Designing a nanobody against Cmr5

The surface of bacterial Cmr5 that this nanobody covers is mostly helical, formed by the two ends of the target chain, and mixes hydrophobic side chains with polar and charged ones. Cmr5 is a subunit of type III-B CRISPR complexes. All structures and binding outcomes here come from computation, with no experimental measurement behind them.

Target sequence: MRGVDKYLAKALEYITDNLSLFSKPGSSAIQKAYKGYVASFGTIVKQSGLLPAVVLFSKSSEDDENTRRGDASKRPIVNAIYAMLQSETNLVDAEDQPDLVSFAQAHQNSSLARREVIYAAIALKLAMRTFEIEK

Starting nanobody: QVQLQESGGGLVQAGGSLRLSCAASGSNSIFATMGWYRQAPGKLRELVAAILNDGFTLYADSVKGRFTISRDNAKNTVYLQMNSLKAEDTAVYYCNAILPSTGKFGKYWGQGTQVTVSS

In silico complex, binder last:
Amino acid sequence: MRGVDKYLAKALEYITDNLSLFSKPGSSAIQKAYKGYVASFGTIVKQSGLLPAVVLFSKSSEDDENTRRGDASKRPIVNAIYAMLQSETNLVDAEDQPDLVSFAQAHQNSSLARREVIYAAIALKLAMRTFEIEK
Amino acid sequence: QVQLQESGGGLVQAGGSLRLSCAASGSNSIFATMGWYRQAPGKLRELVAAILNDGFTLYADSVKGRFTISRDNAKNTVYLQMNSLKAEDTAVYYCNAILPSTGKFGKYWGQGTQVTVSS
């Protein structure tokens, strides 16, 4: 619980400042898929490790054919987690680790980094509960 | 302008109970979270309990089963029922509220209320 609470305020701030990245054009509601994405990400980190989870979520984002079918991009999840780690920990060397993939590569054997990412994912899921969700 | 006003602190014997209240003024919006932190002298401020706008609750392990957080959205007020108080619960308790659900982001703190648990 202590680790989750340090990320909660930042998660709320990030979603507030970047709501359009989680919403369809013209909507202030978070797309329903993002709750599932965050829960799935956290589960994969727990079961398969930090790097496999981050790679999986980075490969399925933004510019592929599936995203263009109107499916929500997973990129906002990856970017939110990175911002939360950068804001709330001393683990991120932003010069050498400019994104979550490079962070995960640098820390792939770190149980601390894995735990912090899990806490950030839980906090992001909890923060999303406080926003309107698309039906 | 959002202001948070705590009440209900004081001196109580170990094993006793107190109920803290925190009323928010200056906003008609429902806060995404409301909660309580505490700080004892020489220690870091720690979360005690938080409650989301849908009623989901979070508790520090040290207070689970003894403390209950609740909120009244109509009154913009959060409560902390503290039972089975121990000497280690002695601290200044701070109300916290976060406002991102439909408005501008803001993180607000009260001035704190002293809770002292005597043996």
């Amino acid at each position: 619980m202590r680790g989750v609470d340090k990320y909660l305020a930042k998660a709320l701030e990030y979603i507030t400042d970047n709501l359009s990245l989680f919403s369809k054009p013209g909507s202030s509601a978070i797309q329903k898929a993002y709750k599932g994405y965050v829960a799935s990400f956290g589960t994969i980190v727990k079961q398969s490790g930090l790097l496999p989870a981050v790679v999986l979520f980075s490969k399925s984002s933004e510019d592929d054919e599936n995203t263009r079918r109107g499916d929500a991009s997973k990129r906002p999840i990856v970017n939110a987690i990175y911002a939360m780690l950068q804001s709330e920990t001393n683990l991120v060397d932003a010069e050498d680790q400019p994104d979550l993939v490079s962070f995960a590569q640098a820390h792939q054997n770190s149980s601390l980094a894995r735990r912090e990412v899990i806490y950030a994912a839980i906090a992001l899921k909890l923060a999303m509960r406080t926003f309107e969700i698309e039906k | 302008q959002v202001q948070l006003q705590e009440s209900g602190g004081g001196l109580v014997q170990a094993g006793g109970s107190l109920r803290l209240s925190c009323a928010a003024s200056g906003s008609n919006s429902i806060f995404a979270t409301m909660g309580w932190y505490r700080q004892a002298p020489g220690k870091l401020r720690e979360l005690v309990a938080a409650i989301l706008n849908d009623g989901f609750t979070l508790y520090a392990d040290s207070v689970k089963g003894r403390f209950t957080i609740s909120r009244d959205n109509a009154k913009n007020t959060v409560y902390l029922q503290m039972n089975s108080l121990k000497a280690e619960d002695t601290a200044v308790y701070y109300c916290n509220a976060i406002l991102p659900s439909t408005g501008k982001f803001g993180k607000y703190w009260g001035q704190g209320t002293q809770v002292t648990v005597s043996s």

Numbering runs sequentially along each chain rather than following an antibody scheme. Every mutation is in the nanobody, and each round builds on the best design so far and is compared with it.

In CDR3, I98 rests against the target's A9 and L12. What does I98Y do? It is predicted to diminish binding sharply, and the starting design stays. No reliable placement on the target emerges, so contacts cannot explain the loss. The larger ring may be hard to accommodate with the loop as it stands.

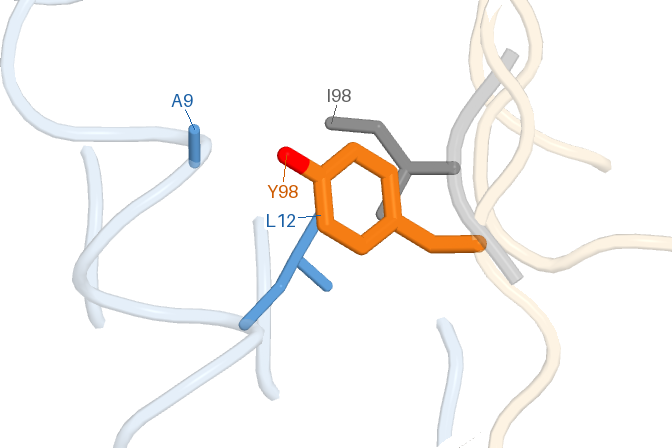
I98Y beside target A9 and L12, with the old side chain gray, the new one orange and target residues blue. Each close-up shows one of several predicted models, with close polar atoms joined by dashes; the description keeps to bonds found in a majority of the models.

In CDR2, L52 touches target L126, R129 and T130, while F56 touches L126 and R129. How do L52F and F56L fare together? The pair is far inferior by the score and is dropped. The modelled binding position is again uncertain, and neither mutation can be blamed individually.

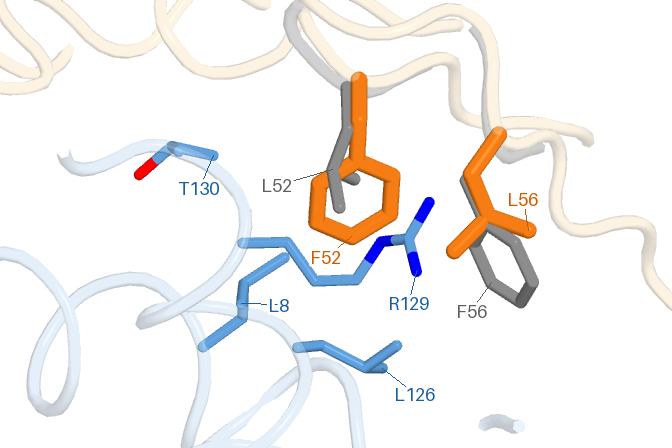
L52F and F56L with target L8, L126, R129 and T130.

L58, also in CDR2, lies against target L126. Does L58F make a difference? Predicted binding is about the same, so leucine stays. The ring meets target M1 instead, while the binder's F105 gains target A9 and its P100 loses target F131. These exchanges may roughly cancel.

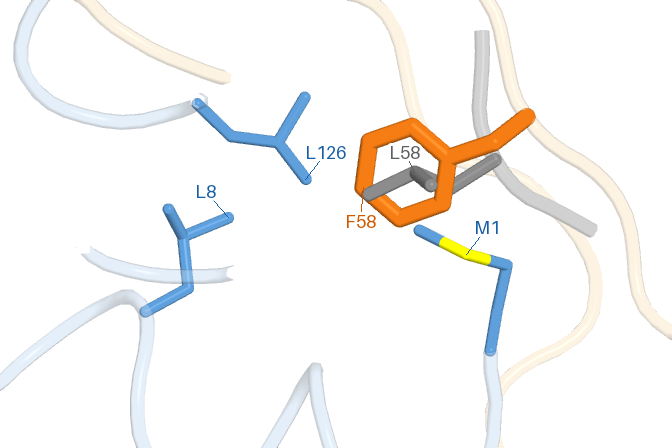
L58F with target M1, L8 and L126.

P100 in CDR3 contacts the target's T16 and F131. What follows from P100V? This mutation is predicted to boost binding and is carried forward. Valine keeps F131 but lets go of T16, so added contacts do not explain the gain. Replacing proline frees the backbone, which may let the loop settle better while keeping a hydrophobic side chain here.

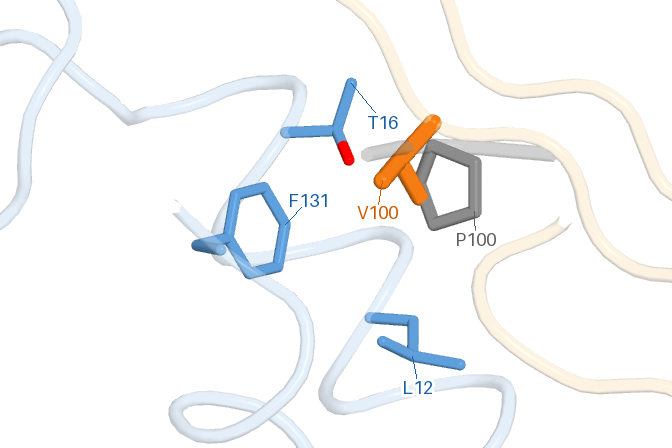
P100V with target L12, T16 and F131.

F105 in CDR3 now spans target L12, E13 and T16. What happens with F105H? The result is far inferior by the score, and phenylalanine stays. Histidine keeps E13 and hydrogen bonds to target D17, but leaves L12 and T16. Elsewhere, the binder's V100 loses target F131 and its D54 lies closer against target R129. The new bond apparently cannot repay the lost hydrophobic cover.

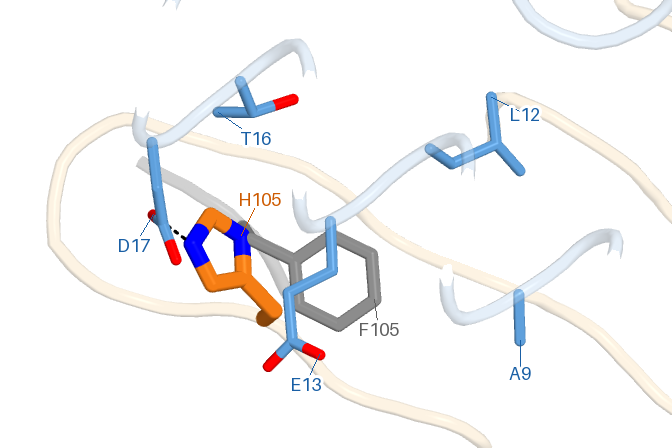
F105H with target A9, L12, E13, T16 and D17.

The binder's F56 still touches target L126 and R129, and its I98 touches A9 and L12. How do F56L and I98Y fare as a pair? Together they are predicted to boost binding, and both are kept. L56 retains only R129, while Y98 covers A9 and L12 as isoleucine did.

Each mutation appeared earlier in a much poorer design, so context matters. Tyrosine now has V100 nearby and L56 alongside, either of which might help it fit, and L56 is no longer accompanied by F52. Neither member of the pair can take the credit alone.

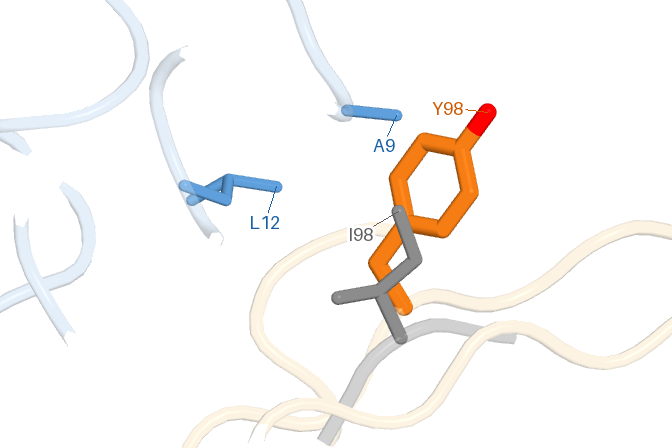
I98Y with target A9 and L12.

T33 in CDR1 only grazes the target's L8, L12 and T130. What does T33I bring? The design is superior by the score and becomes the best design so far. Isoleucine settles against L12, although framework residue L47 loses target M1. Trading a hydroxyl for a longer, nonpolar branch probably fills the space beside the target leucine better.

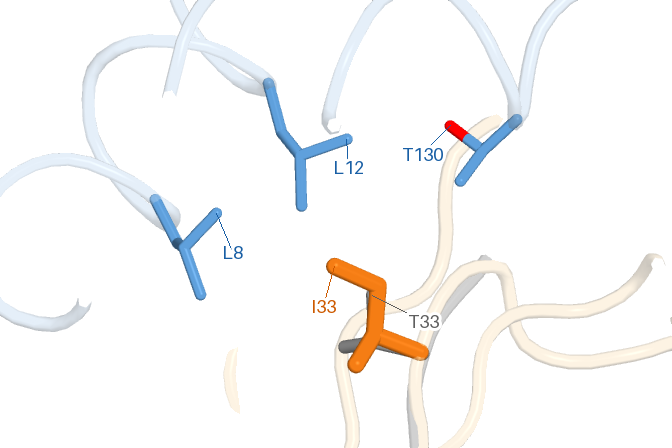
T33I with target L8, L12 and T130.

K104 in CDR3 just brushes target T16. How does K104R compare? Predicted binding hardly moves, and lysine stays. Arginine makes the same faint contact, as might be expected when one long, positive side chain replaces another at the rim.

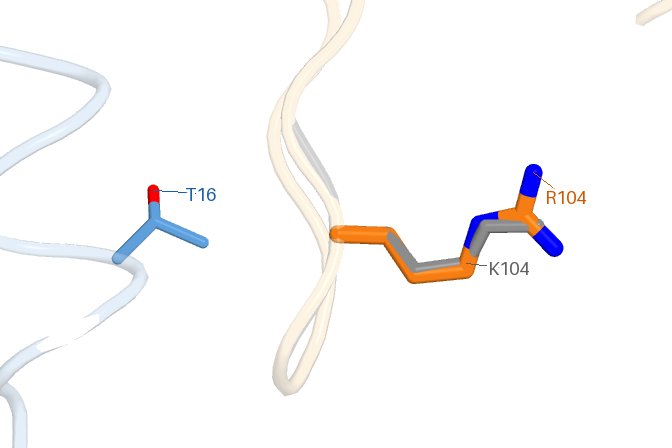
K104R with target T16.

T102, in the same loop, has no lasting contact with the target. What comes of T102R? The designs are about level by the score, so it is not adopted. Arginine finds no partner either, and the binder's V100 picks up target T16 without evident benefit.

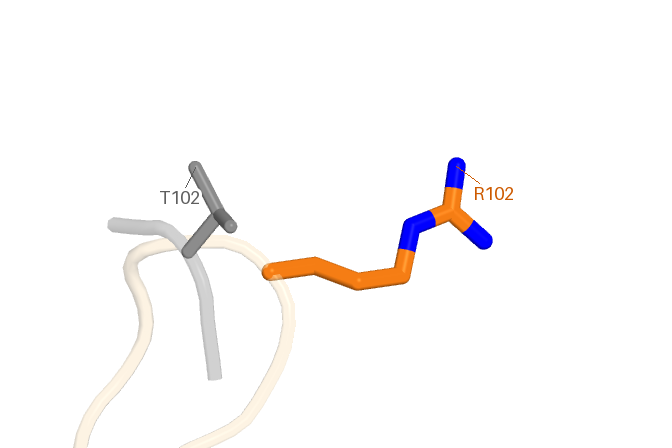
T102R, with no target residue near enough to draw.

S29 in CDR1 also makes no consistent contact. Does S29G alter anything? Predicted binding is essentially unchanged, and serine stays. Glycine remains off the interface, and any added flexibility seems unimportant.

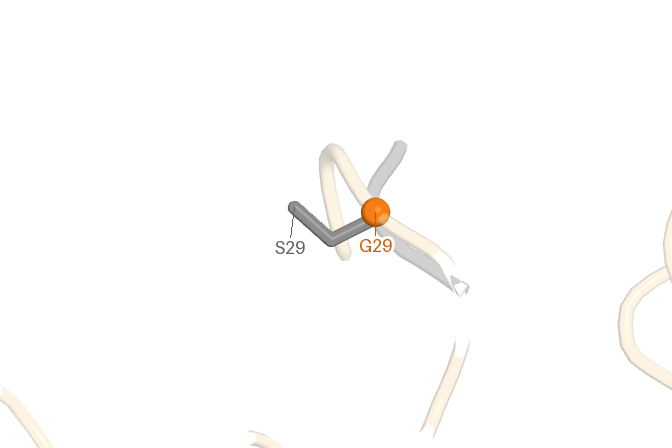
S29G, with no target residue close enough to show.

A32 in CDR1 sits against target T130. What is the effect of A32E? It is predicted to diminish binding greatly and is discarded. Glutamate reaches target L12 as well as T130, but the binder's V100 trades L12 for T16, and its F105 loses T16. A bulky, charged group beside the target leucine probably costs hydration and disturbs CDR3 packing.

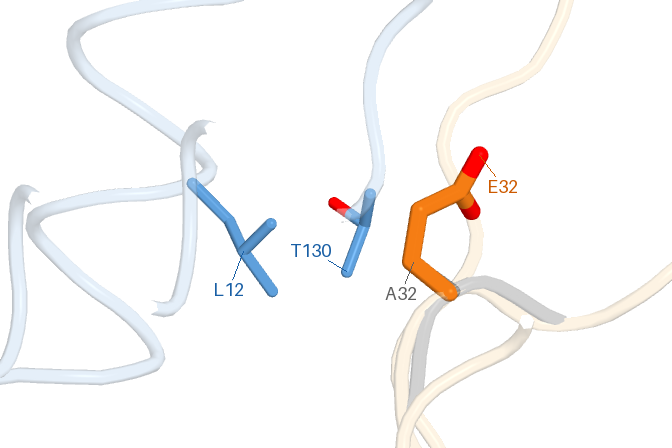
A32E with target L12 and T130.

The binder's F105 now covers target A9, L12, E13 and T16. How does F105L fare? By the score it is far inferior, so phenylalanine remains. Leucine holds only L12 and E13. The binder's V100 also loses target L12, though its L47 regains M1. Hydrophobicity alone seems insufficient, and the breadth of the ring probably matters too.

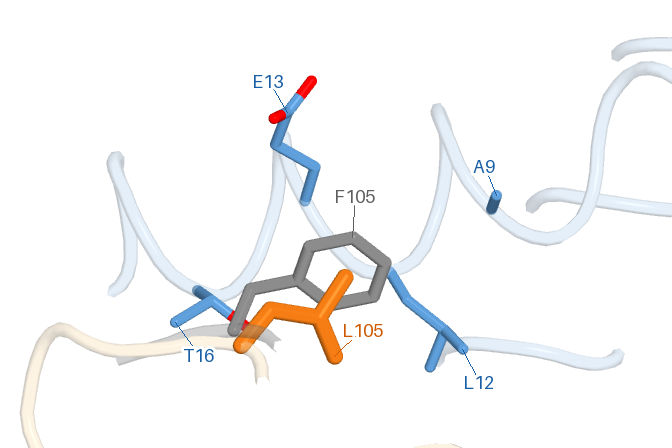
F105L with target A9, L12, E13 and T16.

N28 in CDR1 has no regular partner on the target. What does N28S change? Very little in predicted binding, and asparagine stays. Serine finds no partner either, consistent with a position outside the interface.

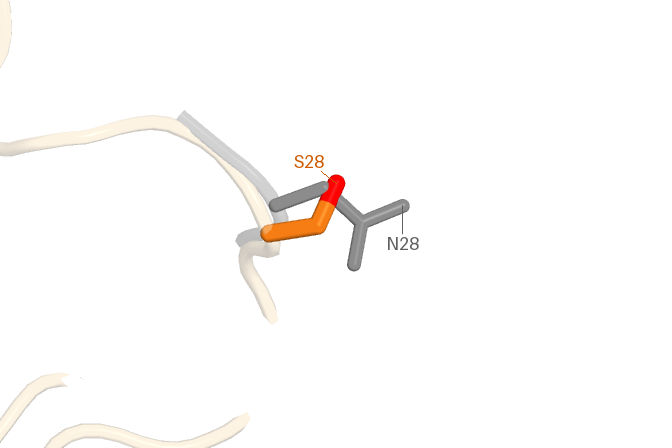
N28S, with no target residue within drawing range.

Back at the binder's A32, which touches target T130, what happens with A32S? The outcome is about even by the score, and alanine is retained. Serine touches target L12 and T130, and the binder's V100 gains T16. Glutamate reached the same residues, so the contrast suggests that its size or charge was the trouble, while a small polar group is tolerated.

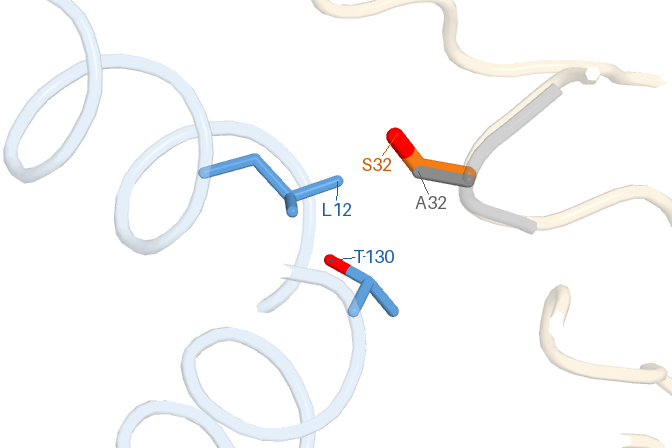
A32S with target L12 and T130.

G103 in CDR3 lies in glancing contact with target T16. How does G103N do? Predicted binding stays about the same, so glycine is kept. Asparagine likewise only skims T16, and the binder's L47 regains target M1. There appears to be room here, but little for the amide to engage.

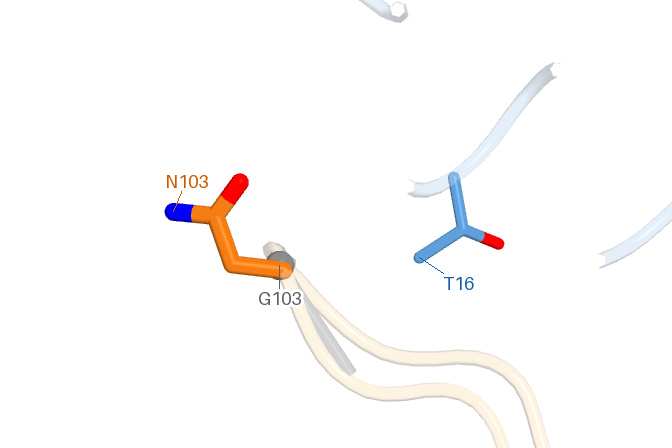
G103N with target T16.

L56 in CDR2 leans on target R129. What results from L56N? The mutation is predicted to diminish binding steeply, and leucine stays. Asparagine still touches R129, while the binder's F105 loses target T16, which explains little of so large a drop. Since phenylalanine and leucine have both served here, a nonpolar surface against the arginine's hydrocarbon stem may be what counts.

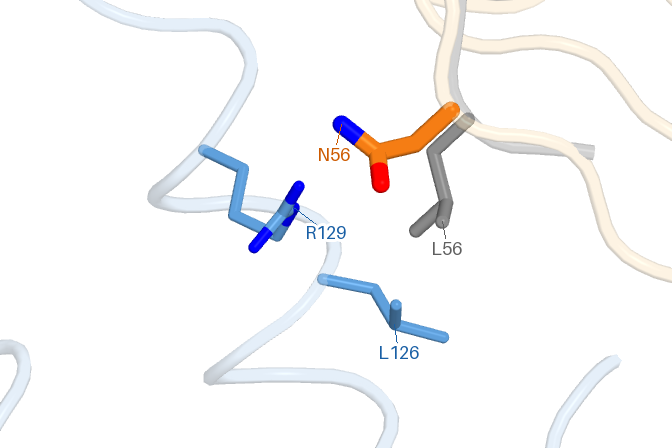
L56N with target L126 and R129.

With the binder's F105 still across target A9, L12, E13 and T16, what does F105R do? It is far inferior by the score and is not kept. Arginine touches E13 and forms a salt bridge with target D17, but abandons the rest. The binder's I33 loses target L12 and its V100 loses F131, though its A32 gains L12. As with histidine, reaching D17 seems poor compensation for uncovering the helix.

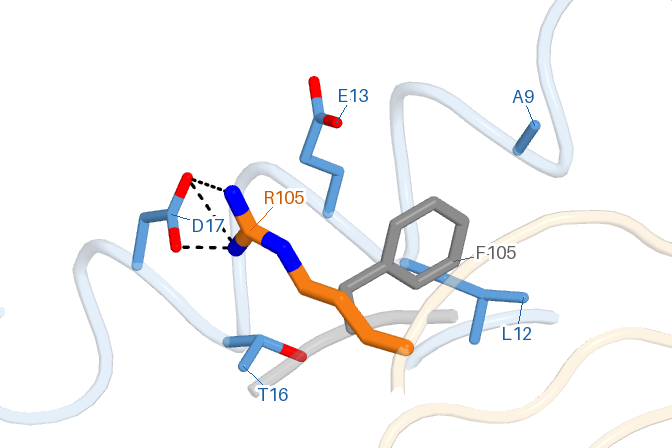
F105R with target A9, L12, E13, T16 and D17.

The best design overall carries T33I, F56L, I98Y and P100V. It is far superior to the start by the score, and its interface is modelled with confidence.

Final nanobody: QVQLQESGGGLVQAGGSLRLSCAASGSNSIFAIMGWYRQAPGKLRELVAAILNDGLTLYADSVKGRFTISRDNAKNTVYLQMNSLKAEDTAVYYCNAYLVSTGKFGKYWGQGTQVTVSS

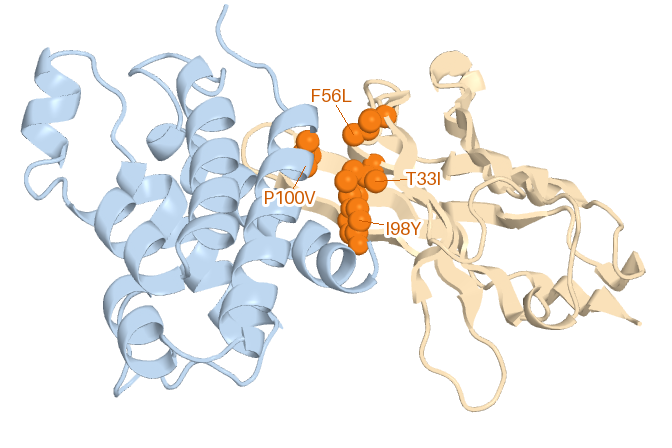
The final complex, with the target pale blue, the binder pale orange and side chains that differ from the start as orange spheres.

The predictions favor hydrophobic cover centered on target L12, supplied by the binder's I33, Y98, V100 and F105. They prefer isoleucine to threonine at 33 and valine to proline at 100, which also meets target F131. Tyrosine at 98 is supported only in company with L56 and V100. Position 105 calls for a broad, nonpolar ring spanning target A9 to T16: histidine, leucine and arginine all bring large predicted losses.

At target R129 and T130, the favored design keeps the binder's L52 against both, a nonpolar residue at 56 and a small, uncharged one at 32. Its D54 forms a salt bridge with R129 and its N53 hydrogen bonds to the T130 backbone, though neither was varied. Binder L58, where phenylalanine is also tolerated, covers target M1 and L126, and L47 meets D5.

The mutations tried at binder positions 28, 29 and 102 to 104 offer no predicted gain. The predictions advise against glutamate at 32, asparagine at 56, the pairing of F52 with L56 in the starting design, and giving up hydrophobic packing to reach target D17.